The target was an aminoglycoside phosphotransferase from Micromonosporaceae, or possibly a single domain of it. Its binding site was mostly helical, with exposed hydrophobic side chains, several acidic residues and some adjoining loops.

Target sequence: MGDLAWRHFPEAREQIADLVCTELQRAIDADRTPQPVDQFEYAVHAVGPLVRELGLVDLDRDLVRRFGLFCRDLLGYTGPDAYDVSYVLGMYVLDGLDGAPVVRAIRQVDPGLIDLVRARYPGMWVEE

The starting binder was a nanobody of 112 residues: EVQLVESGGGLVQAGGSLRLSCVASGIEYGLYFMAWYRQPPGNERDWVATIVLKKTFYADSVKGRFTVSRDNAKNTLYLQMNSLEPEDTATYYCWDPLRGIWGQGTLVTVSS

Predicted structure:
Amino acid sequence: MGDLAWRHFPEAREQIADLVCTELQRAIDADRTPQPVDQFEYAVHAVGPLVRELGLVDLDRDLVRRFGLFCRDLLGYTGPDAYDVSYVLGMYVLDGLDGAPVVRAIRQVDPGLIDLVRARYPGMWVEE
Amino acid sequence: EVQLVESGGGLVQAGGSLRLSCVASGIEYGLYFMAWYRQPPGNERDWVATIVLKKTFYADSVKGRFTVSRDNAKNTLYLQMNSLEPEDTATYYCWDPLRGIWGQGTLVTVSS
């Protein structure tokens, strides 16, 4: 998740870096080897806050497009943690957008993303 | 596909210096997050240093002697190793924290 968030959301890069630096400092303080940042940390602290701003004031068509690419890349990932990544996307990013004006903005700009989310997460984004 | 290839290892006398390189291929947006680890013979892999954007972090055992840097135009991470000691003998690896990928390693031998 961190790599794809870095790629698609330049606005989140300082937050992504802060998550990695926080783990490095924790590991130094605990005299242990640094660990990979948990996928949920990227979702909760970098991606979620950014995309909740979609469609609130002005429709940001570019951000919606980049979010659509991010979701497609993430859901197309087939590595060993593919299930965890898919779960974290649904639970900590997509579910938090249900009923928000952001889903309306996505429907206007990238209706194919609505279809993809509904297909991969039964029951999600089904109501307006 | 992203690949990491280390180079610059070799035999050096104690007190000497060596510069390691890690070249990344298949990277679209540069090397902003990179780490060095080392594995002494018969031991576990130990963290050496990490660069995150412009910030650098070092293990206590190398602080003041080693410097990590990068050249994004060349997709290359460097480890400058000064005041080398026999205890620095190891295979040195670069690692990408965001992508979770390792290089193949380069051997550094520090003779007494």

Residues are numbered sequentially along each chain, without an antibody numbering scheme. Every structure and binding outcome here came from computation rather than experiment.

At the start, the nanobody's CDR1 lay around target Trp6 and Arg7, while CDR2 covered the helix running through Ala17, Cys21, Leu24 and Ile28. CDR3 reached the target's N-terminus, and framework Trp47 rested against target Leu24, Ile28 and Pro34.

Step 1 was Y32S+F57I. Binder Tyr32, in CDR1, had leaned on target Trp6, and Phe57, in CDR2, on target Cys21, Leu24 and Ile28. The predicted affinity trailed that of the starting design. Ser32 still met Trp6, but Ile57 made no lasting contact, suggesting that a shorter, branched side chain could not span the helix face. Either substitution could have contributed to the loss.

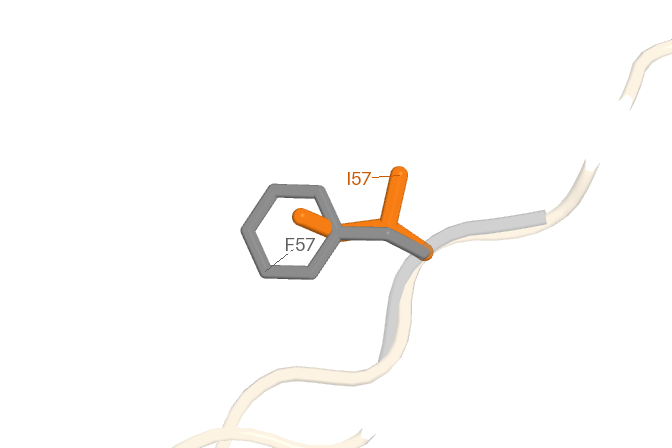
F57I, with the old binder laid onto the new pose, the old side chain gray and the new one orange; target residues, blue in other close-ups, were too distant to draw. In every panel, a dashed line is a polar contact in that particular model; the discussion ignores those that don't recur across predictions.

Step 2, Y32F, removed only the hydroxyl from the binder ring beside target Trp6. The prediction was a worse binder. Phe32 kept the Trp6 contact, so the contacts did not explain the decline.

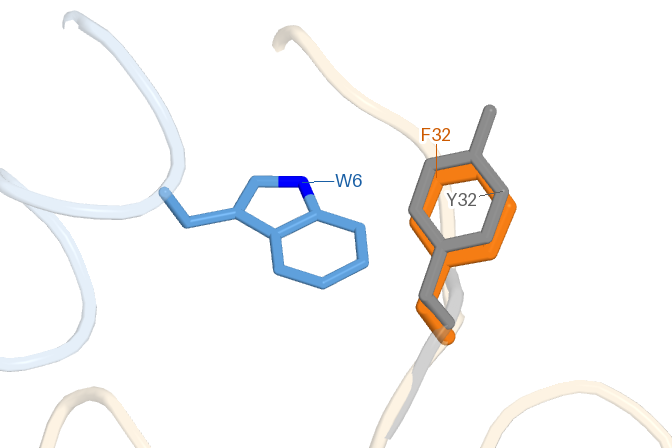
Y32F beside target Trp6.

Step 3 was F33Y+G100R. Binder Phe33 had touched target Trp6, Ile16, Ala17 and Val20, whereas Gly100 in CDR3 had no regular partner. The pair probably improved binding, according to the prediction, and became the running best. Tyr33 kept only Val20, but Arg100 formed a salt bridge with target Asp81, and binder Leu53 and Lys55 picked up target Glu14 and Cys21, respectively. The new charge pair may have outweighed the lost packing, though neither substitution was tested alone.

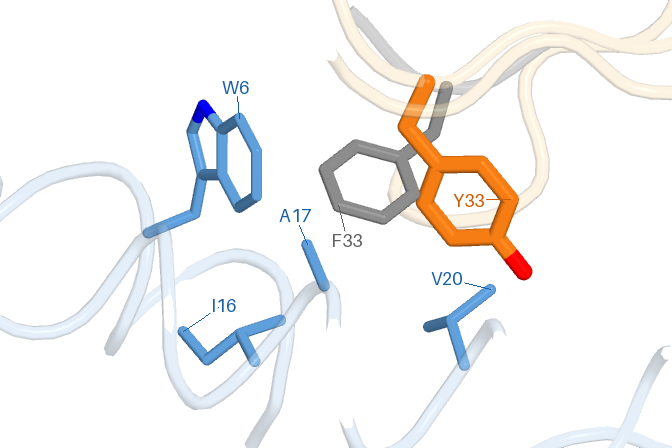
F33Y with target Trp6, Ile16, Ala17 and Val20.

Step 4 was E28N+L53N+F57Y. Binder Glu28 had grazed target Arg7, Leu53 had lain against target Trp6, Glu14 and Ala17, and Phe57 had covered its helical patch. The computed affinity fell far behind that of the running best. No reliable binding pose emerged. A polar amide may have been a poor replacement for the hydrophobic Leu53, but the three effects could not be separated.

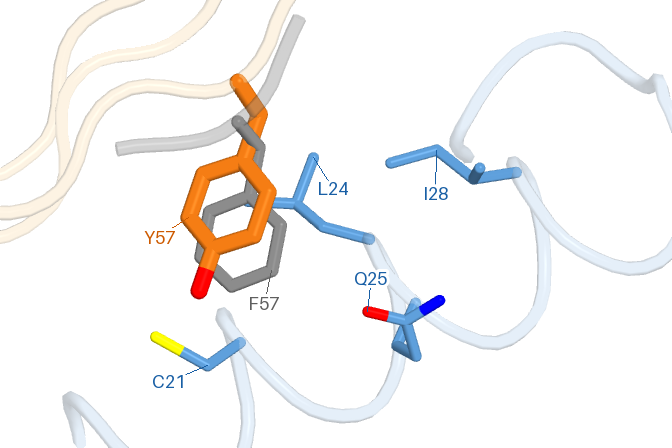
F57Y with target Cys21, Leu24, Gln25 and Ile28.

Step 5, F57Y+R100L, changed the binder ring on target Cys21, Leu24 and Ile28 and the arginine paired with target Asp81. The modelled result was a worse binder. Tyr57 held the same partners, while Leu100 lost the salt bridge and only brushed target Pro36. The cost could have come from the missing charge or from a hydroxyl on a hydrophobic patch.

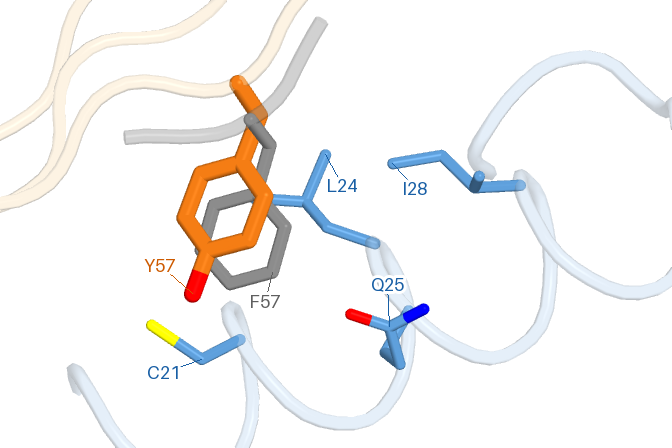
F57Y against target Cys21, Leu24, Gln25 and Ile28.

Step 6, R99A+R100Y, replaced both CDR3 arginines. Arg99 had been in marginal contact with target Asp3, and Arg100 had bridged to target Asp81. As modelled, this probably made no difference to binding, and the running best stayed. Ala99 remained at the edge of Asp3, and Tyr100 skimmed target Pro36 and Val37. The Asp81 bridge therefore seemed dispensable, at least in this combination.

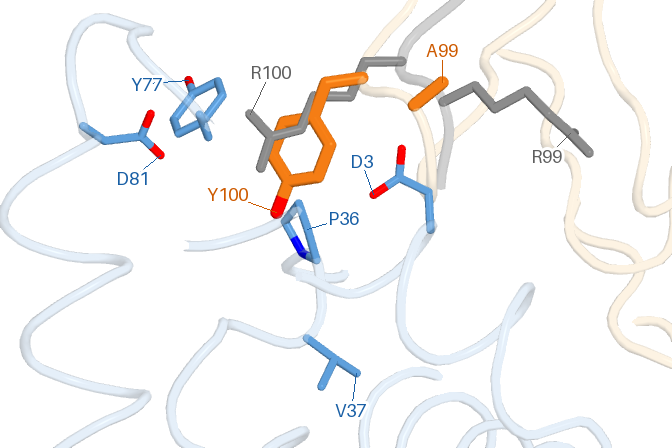
R99A+R100Y with target Asp3, Pro36, Val37, Tyr77 and Asp81.

Step 7, L53P, altered the CDR2 leucine that rested on target Trp6, Glu14 and Ala17. The affinity predicted for L53P trailed that of the running best by a wide margin. The nanobody could not be placed with confidence. Proline has less reach than leucine, lacks a backbone NH and restricts the backbone, so it may have disturbed both packing and loop shape.

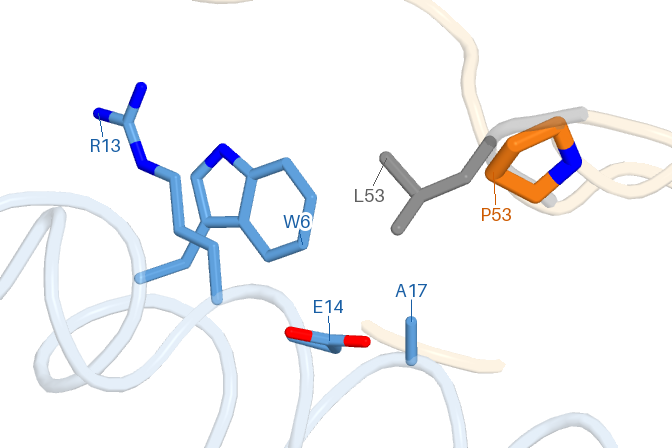
L53P with target Trp6, Arg13, Glu14 and Ala17.

Step 8, F57K, put a lysine where the binder's phenylalanine had covered target Cys21, Leu24 and Ile28. The prediction was a much worse binder. There was no trustworthy pose to inspect, but a charged group is costly to strip of water, and this nonpolar patch presumably offered nothing in return.

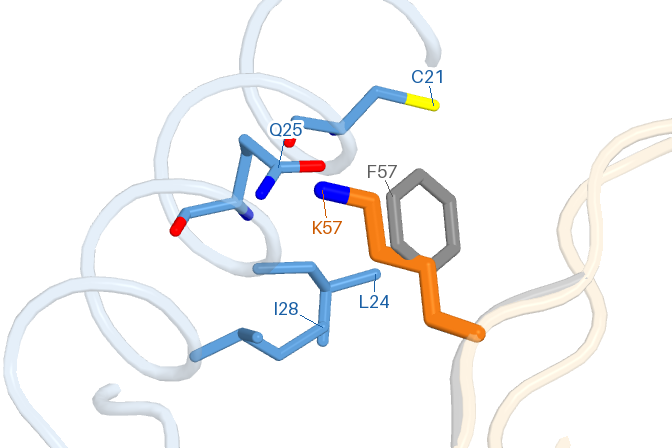
F57K, laid onto the earlier design's pose, with target Cys21, Leu24, Gln25 and Ile28.

Step 9 was Y29E+V52L+L53V. Binder Tyr29 had contacted target Trp6, Val52 had sat on target Ala17 and Val20, and Leu53 on target Trp6, Glu14 and Ala17. The trio probably impaired binding, and the computed loss was large. The pose shifted: Leu52 added target Cys21, but Glu29 and Val53 made only glancing contacts. Redistributing bulk within CDR2 may have spoiled its fit to the helix, although the new CDR1 charge could also have mattered.

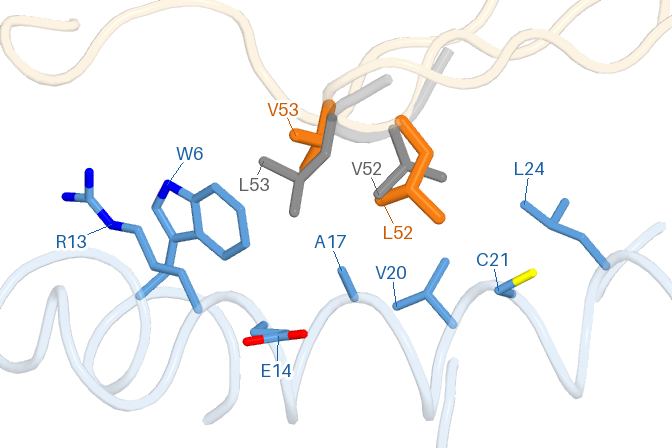
V52L+L53V with target residues including Trp6, Ala17, Val20 and Cys21.

Step 10, T50V, exchanged a hydroxyl for a methyl on the CDR2 residue touching target Leu24. The expected affinity fell below that of the running best. Val50 still touched Leu24, and framework Asp46 and Trp47 even gained contacts with target Thr33. These contacts left the loss unexplained.

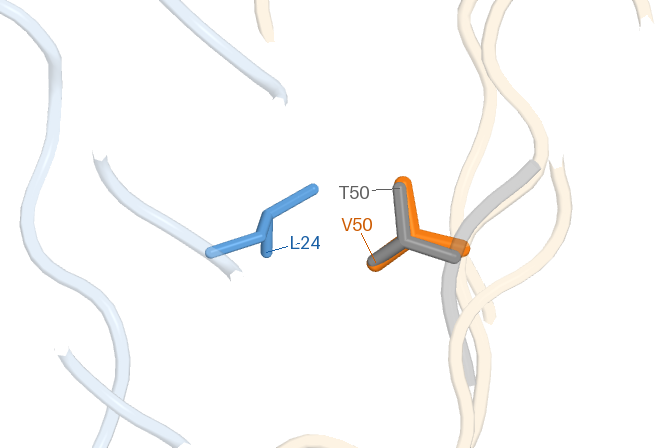
T50V beside target Leu24.

Step 11, Y33P, changed the CDR1 tyrosine that lay on target Val20. It gave a better predicted binder and was carried forward. Pro33 met target Trp6 instead, binder Tyr32 formed a hydrogen bond to target Asp3, and binder Leu98 gained target Ile16 and Tyr42. An unfavorable approach between binder Asp60 and target Asp31 also disappeared. The compact, rigid proline may have let the neighboring loops settle more closely.

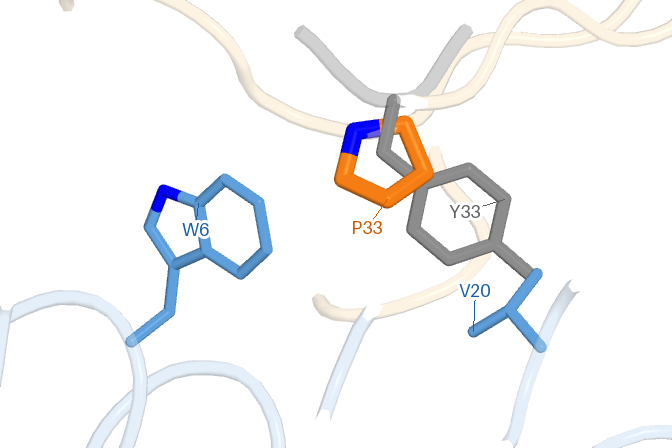
Y33P with target Trp6 and Val20.

Step 12 was F57Y+L98N. Binder Phe57 had occupied its usual patch, and Leu98 in CDR3 had nestled among target Gly2, Asp3, Trp6, Ile16 and Tyr42. The pair was predicted to impair binding severely. No dependable pose was found. Since Tyr57 had preserved its contacts in step 5, a polar asparagine in the largely hydrophobic pocket was the likelier cause, though this was not isolated.

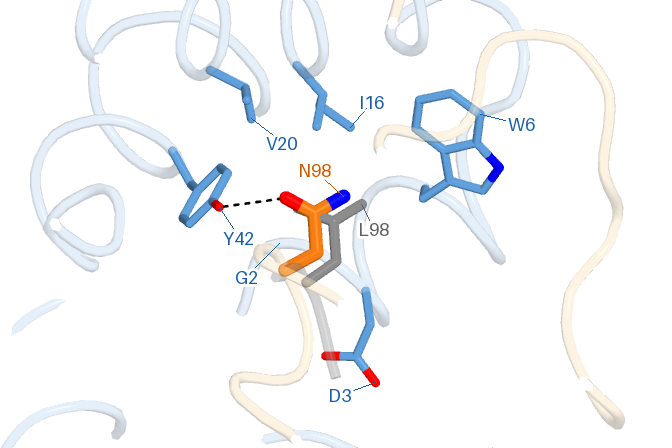
L98N with target Gly2, Asp3, Trp6, Ile16, Val20 and Tyr42.

Step 13, E28D, shortened a CDR1 side chain that by then had no stable target partner. Its predicted affinity roughly equalled that of the running best, and it was not kept. Asp28 also stayed clear of the target, consistent with a conservative change outside the interface.

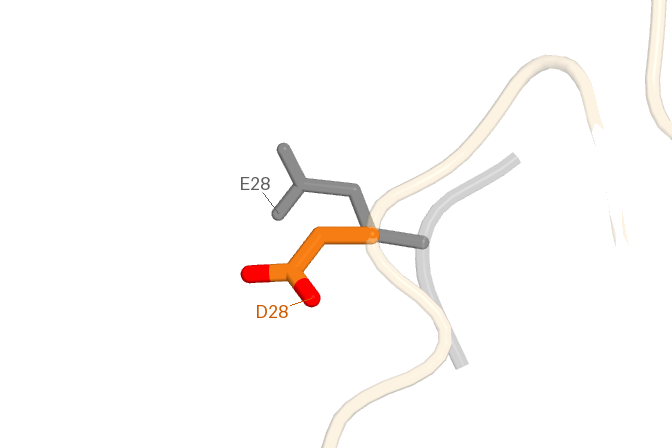
E28D, with no target residue near enough to draw.

Step 14 was L98Y+R100Y. Binder Leu98 had filled the pocket by target Trp6, Ile16 and Tyr42, and Arg100 had made a hydrogen bond to the backbone of target Val37. The computed result was a far worse binder. Tyr98 kept target Gly2, Asp3 and Tyr42 but traded Trp6 and Ile16 for Val20, while Tyr100 scarcely reached target Asp81. Tyr100 had been tolerated in step 6, in a different background, so suspicion fell mainly on an oversized ring at position 98.

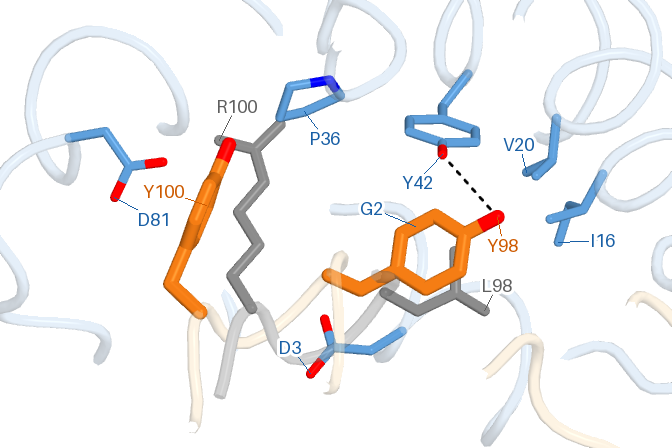
L98Y+R100Y with target Gly2, Asp3, Ile16, Val20, Pro36, Tyr42 and Asp81.

Step 15 was E28D+K55R+R99A. Binder Glu28 had been free of the target, Lys55 in CDR2 had grazed target Cys21, and Arg99 had formed a salt bridge with target Asp3. By the prediction, this set probably improved binding, and it became the running best. Arg55 lay against Cys21 and formed a salt bridge with target Asp18. Ala99 still touched Asp3, Asp28 remained unengaged, and binder Arg100 gained target Pro36. Arginine's longer reach at position 55 was a plausible explanation, but it was never tested alone.

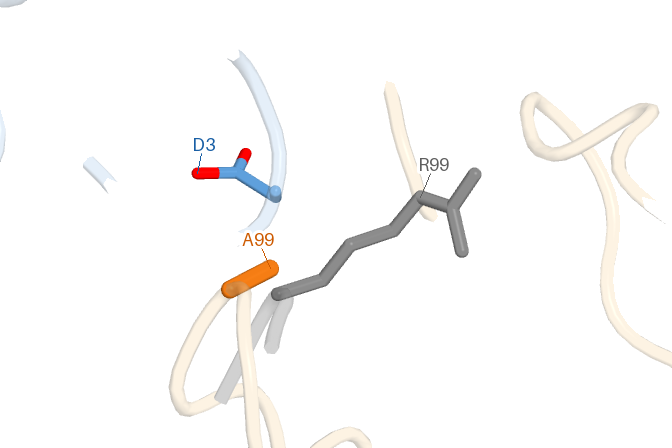
R99A beside target Asp3.

Step 16 was Y29S+F57M. Binder Tyr29 no longer had a consistent contact, while Phe57 still covered target Cys21, Leu24 and Ile28. The modelled affinity about matched that of the running best, which was retained. Ser29 stayed off the target, and Met57 touched target Cys21, Leu24 and Gln25. Long, flexible and nonpolar, methionine apparently could stand in for the ring.

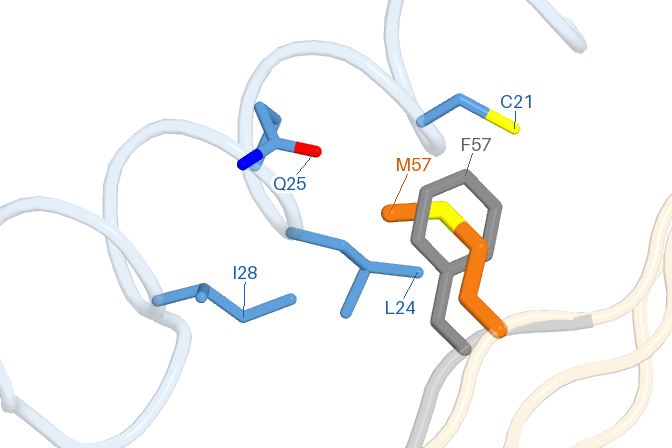
F57M with target Cys21, Leu24, Gln25 and Ile28.

Step 17, L31R, replaced a CDR1 leucine resting on target Trp6. The prediction was essentially no change in binding, so Leu31 stayed. Arg31 also lay against Trp6, perhaps using its aliphatic stem much as leucine had used its side chain.

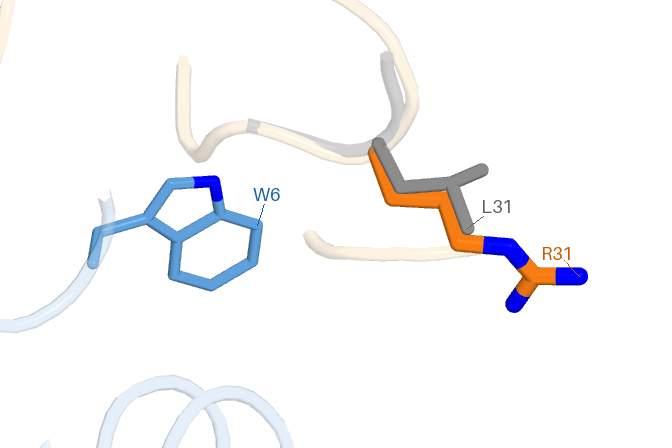
L31R beside target Trp6.

The best design overall came from step 15 and carried E28D+F33P+K55R+R99A+G100R relative to the start. It was predicted to bind far better than the starting nanobody, with a confidently modelled interface.

Final sequence: EVQLVESGGGLVQAGGSLRLSCVASGIDYGLYPMAWYRQPPGNERDWVATIVLKRTFYADSVKGRFTVSRDNAKNTLYLQMNSLEPEDTATYYCWDPLARIWGQGTLVTVSS

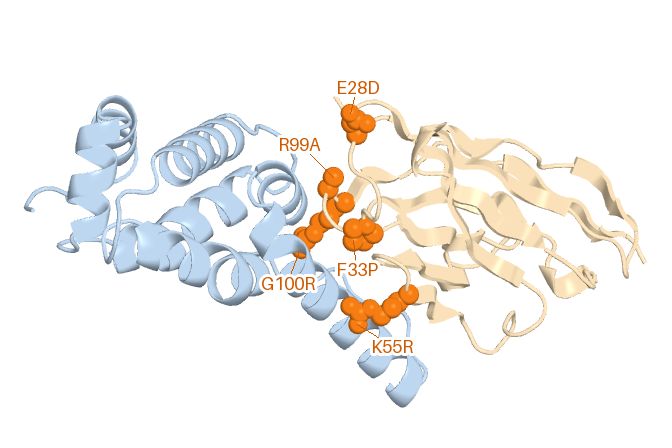
The final complex, with the target pale blue, the binder pale orange and the side chains that differ from the start as orange spheres.

Taken together, the predictions favored closely fitted nonpolar side chains on two parts of the target. Around target Trp6, they preferred binder Pro33 to tyrosine, Tyr32 to phenylalanine, and Leu98 in the pocket shared with target Ile16 and Tyr42. Along the target helix from Ala17 to Ile28, binder Trp47, Thr50, Val52, Leu53 and Phe57 carried the interface, with methionine an apparent alternative at 57. At the edges, the favored design paired binder Arg55 and Arg100 with target Asp18 and Asp81, although the latter bridge appeared replaceable. Binder positions 28, 29, 31 and 99 each tolerated some change.

The predictions argued against proline at binder position 53, lysine at 57 and valine at 50, each tested alone. Less directly, from combined substitutions, they also argued against asparagine or valine at 53, isoleucine or tyrosine at 57, and either a polar asparagine or a bulky tyrosine in place of Leu98.